# A helical minibinder against a C-type lysozyme inhibitor domain

The starting design is a 92-residue, three-helix minibinder that sits against a C-type lysozyme inhibitor domain-containing protein from Rhodobacterales.

Target: MLRMLTTCLTLIAPAAWAQCQNGPELFSCSFSDGKKAVHICHDGERYSYAYGRLGNTPDLFLQRGLDEIHFTPWNGIGRSYWEEVQFFNNSVTYKINFNVDRMQGDDAEPEGQLSVHEGDERLALLICDAGSVRVNFTPLANAWYDAGF

Starting design: QDEYRQALIDDYDRQAELMERLRHLPPEEQRRILRRFQRRAREIWLDFFAKQRDRPPNLTEEQRRQRQRQLEEFQRRIEELYREFQRLIDEQ

Folding the sequences together gives this model.
Amino acid sequence: MLRMLTTCLTLIAPAAWAQCQNGPELFSCSFSDGKKAVHICHDGERYSYAYGRLGNTPDLFLQRGLDEIHFTPWNGIGRSYWEEVQFFNNSVTYKINFNVDRMQGDDAEPEGQLSVHEGDERLALLICDAGSVRVNFTPLANAWYDAGF
Amino acid sequence: QDEYRQALIDDYDRQAELMERLRHLPPEEQRRILRRFQRRAREIWLDFFAKQRDRPPNLTEEQRRQRQRQLEEFQRRIEELYREFQRLIDEQ
């Protein structure tokens, strides 16, 4: 059973990074007029990060446990509601951030970005296409709080 | 609406006062109280945002009244939040 499930998932899942297969989507947005996208999913106990051209095998795919990522829930302060999650791959950090301008009231829309860092150097900054952000970090936030972080 | 924006500005002032009073508690109590405040604030604000995102582009009169009731409930939850955490700080 386990070998067959693993084989089926690994051999057939090039489209899996475009949709979360085994749990809720925590974040997604597109970049460069829909040419690229990022997806963050909760899959069992693990959290996945997938980035790449829409319709292709991801340029980067990471899976990490809760203790292998960093989550910053909103601190309750300031004009913007914002949260961030960080994935690590060797010395490189992938930061996914969204914010909502609370002063915009009924029309507030989330804005999102992906930044890539190595040490103190920011290697890249990608701004989500307007209107493309889908975000629900609540399952991650609950796990984060419950773990005592 | 200007009432919403003014309430948000007043909220900033209350946050600053809460943080100043919280700073005078032992560090363990500061962390405990702040975490509870932040978790509750997060729940209240995300619920409000979710209701805004499900709104149709053109509102009927009944939908406008429902939206007003949702705003009033949200404001009540925020007021209760601040009163609760003021009491927790004062009881230390």

Helix 1 lies along the target's Arg102, Met103 and the loop around Gly78. Helix 2 crosses the target's Tyr81 and reaches Tyr145 and Asp146, while a binder loop and helix 3 meet the target's Asp106.

Every effect described here rests on a model's assessment of the interface, so structures and outcomes alike are computed, not measured. Each step makes substitutions in the incumbent, the best binder so far, and is compared with it.

## Around the target's Tyr81

Step 1 puts glutamine in place of Arg5, asparagine in place of Asp11 and glutamate in place of Arg42. The predicted effect is strongly negative, and the starting design stays. The variant cannot be placed reliably on the target. Originally, binder Arg42 hydrogen-bonds to the target's Tyr81 and Thr138 and forms a salt bridge with its Glu83, while binder Asp11 pairs with target Arg102. A glutamate facing Glu83 would plausibly be repelled, though the three substitutions cannot be judged separately.

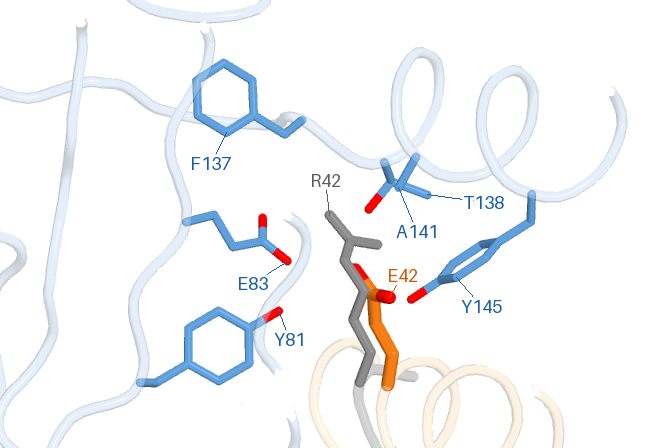
Glutamate in place of Arg42, laid onto the earlier design's pose near target Tyr81, Glu83 and Thr138, with the old side chain gray, the new one orange and target residues blue. The close-ups each come from a single predicted structure, whose polar contacts are dashed; the description keeps to bonds found in a majority of the models.

Step 2, tryptophan in place of Leu46, has a strongly positive predicted effect and becomes the incumbent. The leucine on helix 2 rests only against target Tyr81. Tryptophan keeps that contact, extends to the target's Phe98, Val135 and Asn136, and hydrogen-bonds to Asn136. Its broad ring, with an NH donor on one edge, appears to fill a site that leucine leaves partly empty.

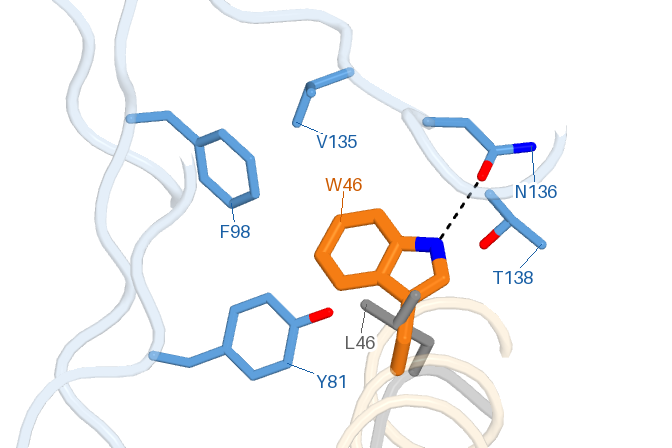
Tryptophan in place of Leu46, among target Tyr81, Phe98, Val135 and Asn136.

Step 3 combines tyrosine in place of Phe37 with threonine in place of Trp45. The predicted effect is positive, and both are kept. Either ring at position 37 only grazes target Gly76. Threonine retains tryptophan's contacts with the target's Trp74 and Tyr81 but no longer reaches Arg102, and binder Gln15 gains a hydrogen bond to the backbone of target Gly78. Less bulk may let the helices settle closer, but neither substitution is tested alone.

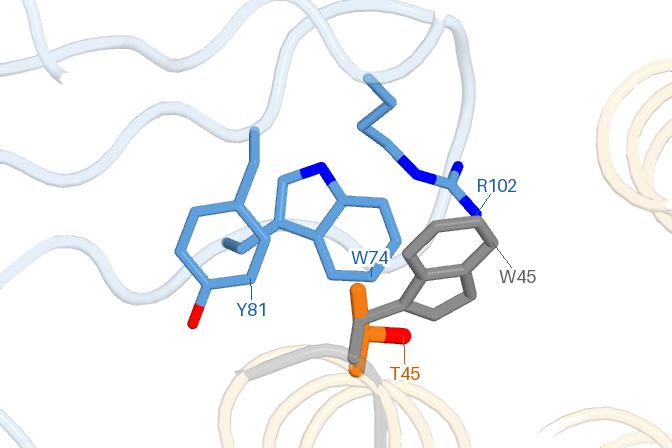
Threonine in place of Trp45, with target Trp74, Tyr81 and Arg102.

## The target's Met103 and Asp106

With arginine in place of Gln52, step 4 is predicted to be neutral and is set aside. Near the end of helix 2, a glancing contact with target Asp106 becomes a salt bridge. Exposed charge pairs compete with water, which may be why this one adds so little.

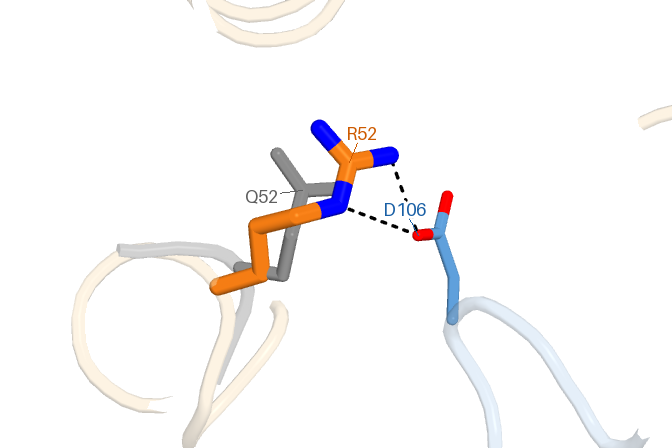
Arginine in place of Gln52, beside target Asp106.

Step 5 puts phenylalanine in place of Tyr12, and the predicted effect is positive, giving a new incumbent. Both rings pack from helix 1 against the target's Gly78, Arg79 and Met103, and binder Asp11 actually loses its salt bridge to target Arg102. The contacts do not explain the gain. One possibility is that the tyrosine hydroxyl is costly to bury without a partner.

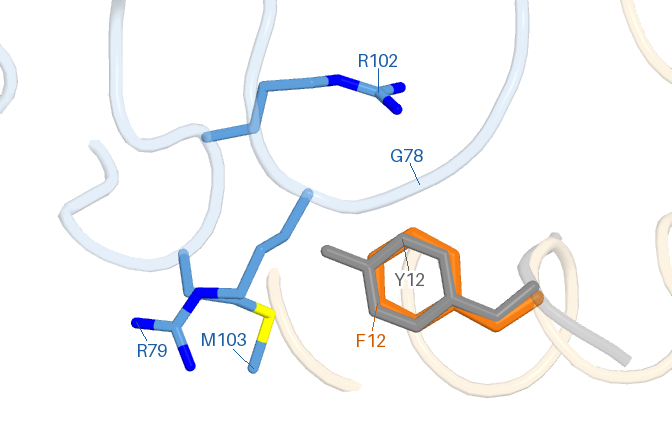
Phenylalanine in place of Tyr12, near target Gly78, Arg79 and Met103.

Tyrosine in place of Arg5, in step 6, leaves the prediction essentially level, and the incumbent holds. Arginine lies against target Met103 and hydrogen-bonds to its backbone. Tyrosine gives up that bond but packs against both Met103 and target Gly105, and binder Asp11 recovers its salt bridge. The gains and loss may cancel.

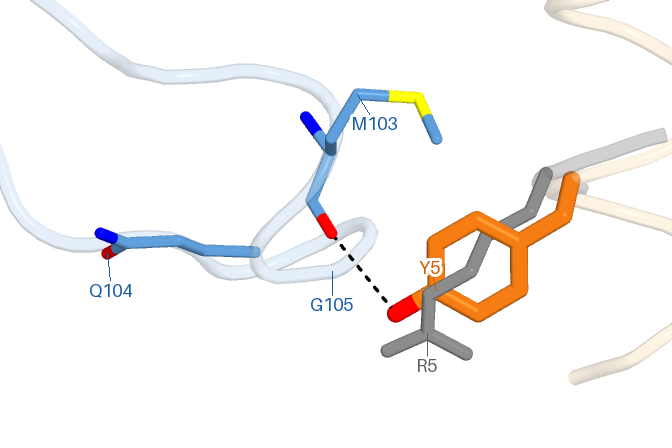
Tyrosine in place of Arg5, with target Met103, Gln104 and Gly105.

Step 7 pairs lysine in place of Arg5 with proline in place of Phe74. Here the predicted effect is negative, so both are dropped. Lysine still touches target Met103 but lacks the backbone hydrogen bond, and position 74 loses its faint contact with target Arg102. Since tyrosine also forgoes that bond without penalty, proline's tendency to disrupt helix 3 is a reasonable, if unproven, suspect.

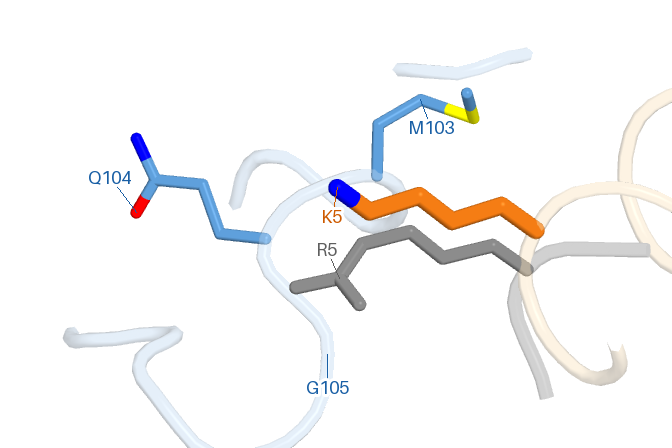
Lysine in place of Arg5, with target Met103, Gln104 and Gly105.

For lysine in place of Arg55, step 8, the predicted effect is negligible and the arginine stays. Both side chains reach from the binder's loop to target Asp106, and lysine adds a salt bridge, again to no evident benefit.

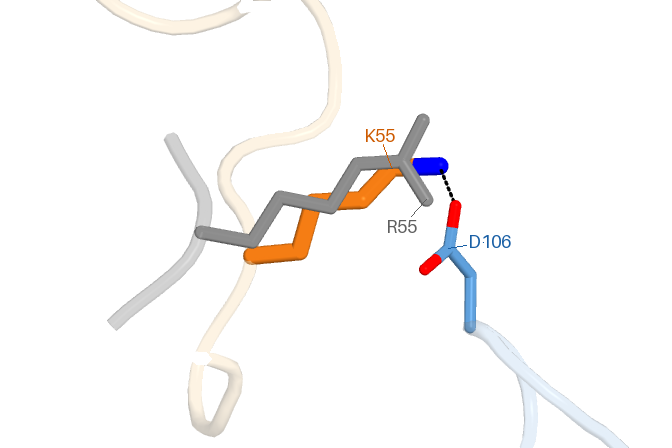
Lysine in place of Arg55, beside target Asp106.

Step 9 brings arginine in place of Gln1, tyrosine in place of Phe49 and lysine in place of Gln52. The prediction hardly moves, and none is retained. Position 1 loses its light touch on target Asp106, while the lysine meets the target's Asp106 and Asp107. Tyrosine exchanges packing on target Tyr81 for a hydrogen bond to target Arg102, in what may be an even trade.

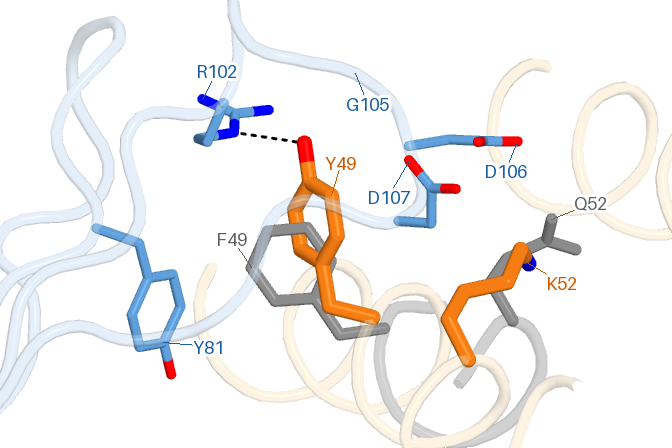
Tyrosine in place of Phe49 and lysine in place of Gln52, with target Tyr81, Arg102, Asp106 and Asp107.

## Helix 2 and the target's Trp74 loop

Step 10 introduces histidine in place of Gln38, isoleucine in place of Thr45 and phenylalanine in place of Trp46. The predicted effect is sharply negative, and all are discarded. Histidine trades a hydrogen bond to the backbone of target Asn75 for bonds to the target's Trp74 and Tyr145, while isoleucine loses contact with Trp74. Phenylalanine touches only target Phe98 and cannot hydrogen-bond to Asn136, and binder Arg42 loses its bond to target Tyr81. Given step 2, removing the tryptophan is the likeliest cause, although it is not isolated here.

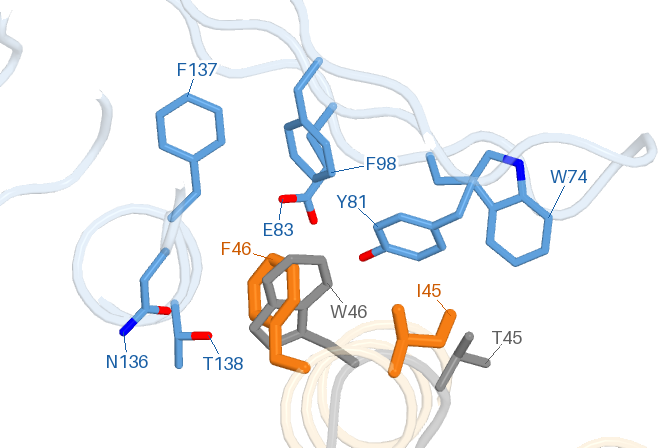
Phenylalanine in place of Trp46 and isoleucine in place of Thr45, near target Trp74, Tyr81, Phe98 and Asn136.

Step 11 puts glycine in place of Gln38, glutamine in place of Ala50 and phenylalanine in place of Tyr82. Together they have a positive predicted effect and form the new incumbent. Glycine gives up the bond to target Asn75 and only brushes that loop and target Tyr145. Positions 50 and 82 have no lasting target contact before or after. The contacts leave this gain unexplained; more room for the target's loop or a change within the binder could each contribute.

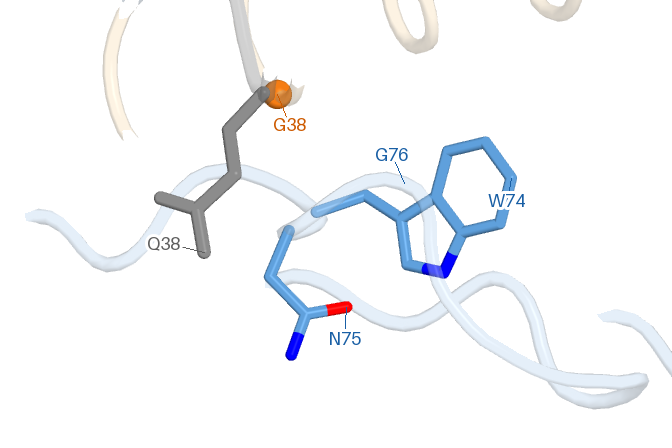
Glycine in place of Gln38, beside target Trp74, Asn75 and Gly76.

## The end of helix 2

Step 12 tries arginine in place of Gln52 on this incumbent. The predicted effect is neutral, so glutamine remains. The salt bridge to target Asp106 forms again, while binder Gln1 loses its hold on that aspartate.

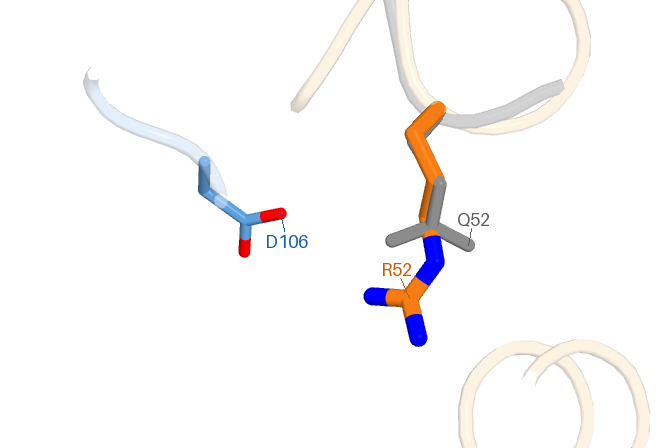
Arginine in place of Gln52, with target Asp106.

In step 13, arginine in place of Gln52 comes with methionine in place of Phe85. No appreciable effect is predicted, and neither is kept. The arginine pairs with target Asp106 and binder Gln1 loses its hydrogen bond there. Position 85, on helix 3, stays clear of the target.

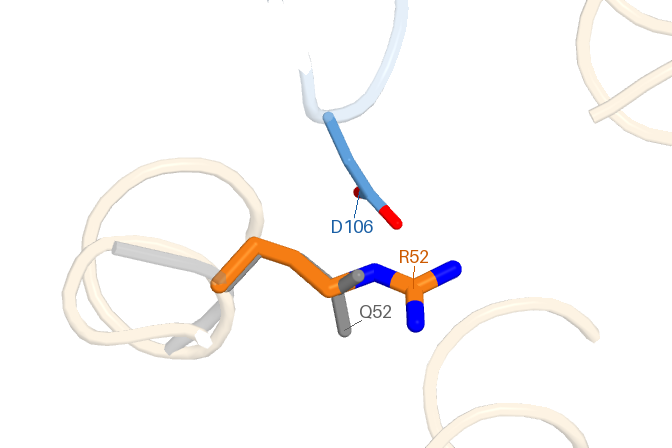
Arginine in place of Gln52, shown with target Asp106.

Step 14 uses isoleucine in place of Arg36, arginine in place of Gln52 and asparagine in place of Gln70. Again the prediction is level and the incumbent stands. Positions 36 and 70 make no consistent target contact, and the arginine's bridge to target Asp106 once more accompanies loss of the binder's Gln1 bond.

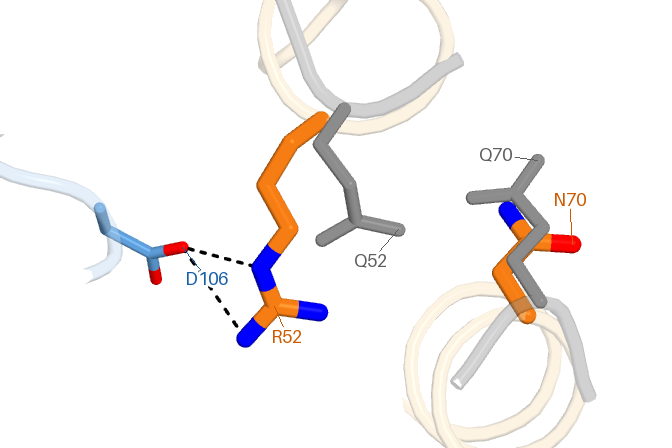
Arginine in place of Gln52 and asparagine in place of Gln70, with target Asp106.

Step 15 has glutamate in place of Ala16, phenylalanine in place of Leu18 and arginine in place of Gln52. Their predicted effect is neutral, and they are not adopted. The helix 1 substitutions do not engage the target. The arginine bridges to target Asp106, where binder Tyr4 and Phe48 gain packing as Gln1 and Arg55 lose it. Contacts here seem readily interchangeable.

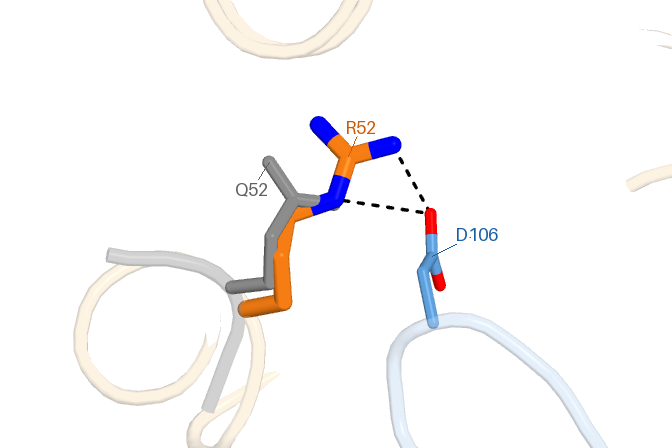
Arginine in place of Gln52, near target Asp106.

Leucine in place of Phe49, in step 16, makes little predicted difference, and the incumbent is unchanged. Leucine keeps contact with target Tyr81 but loses the target's Val100 and Arg102, while binder Gln52 picks up target Gly105. An aromatic ring appears dispensable at this position.

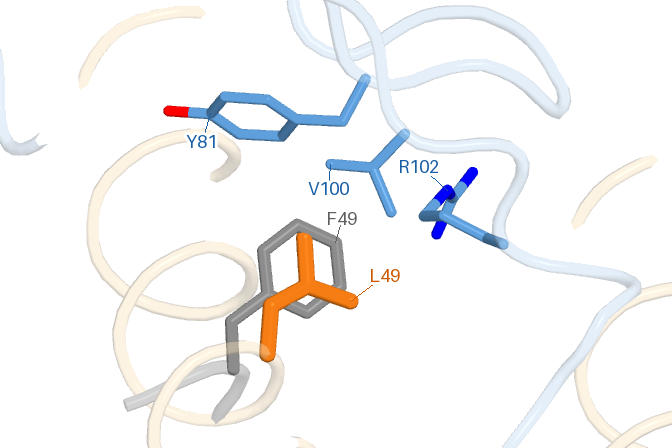
Leucine in place of Phe49, with target Tyr81, Val100 and Arg102.

## What the target asks of a binder

The best design is that of step 11, carrying the substitutions from steps 2, 3, 5 and 11. Its interface is confidently modelled and is predicted to be far better than the starting one.

Final design: QDEYRQALIDDFDRQAELMERLRHLPPEEQRRILRRYGRRAREITWDFFQKQRDRPPNLTEEQRRQRQRQLEEFQRRIEELFREFQRLIDEQ

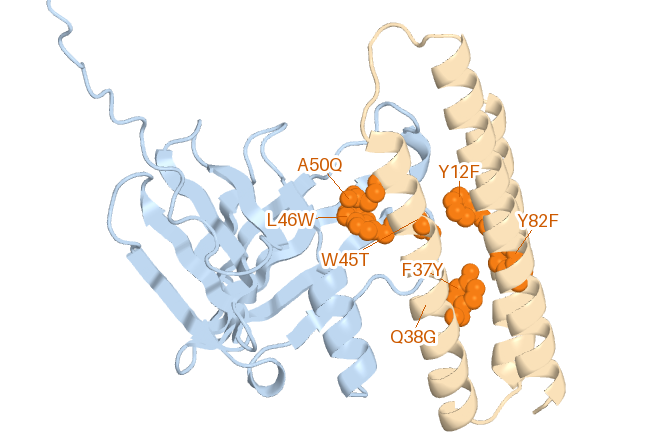
The final complex, with the target pale blue, the binder pale orange and side chains that differ from the start as orange spheres.

The predictions favor an interface centered on helix 2. Binder position 46 suits tryptophan, which spans the target's Tyr81, Phe98 and Val135 and hydrogen-bonds to Asn136. Every retained design keeps arginine at 42, facing target Glu83 and Thr138. On helix 1, phenylalanine is preferred to tyrosine at 12, joining binder Leu8 and Ile9 against target Met103. Small residues at binder positions 38 and 45 appear in favored combinations, while 49 tolerates leucine and 5 tolerates tyrosine.

The predictions argue against a smaller side chain at 46 and, less directly, against an acid at 42 or a proline within helix 3. Extra positive charge aimed at target Asp106 forms salt bridges but brings no predicted gain.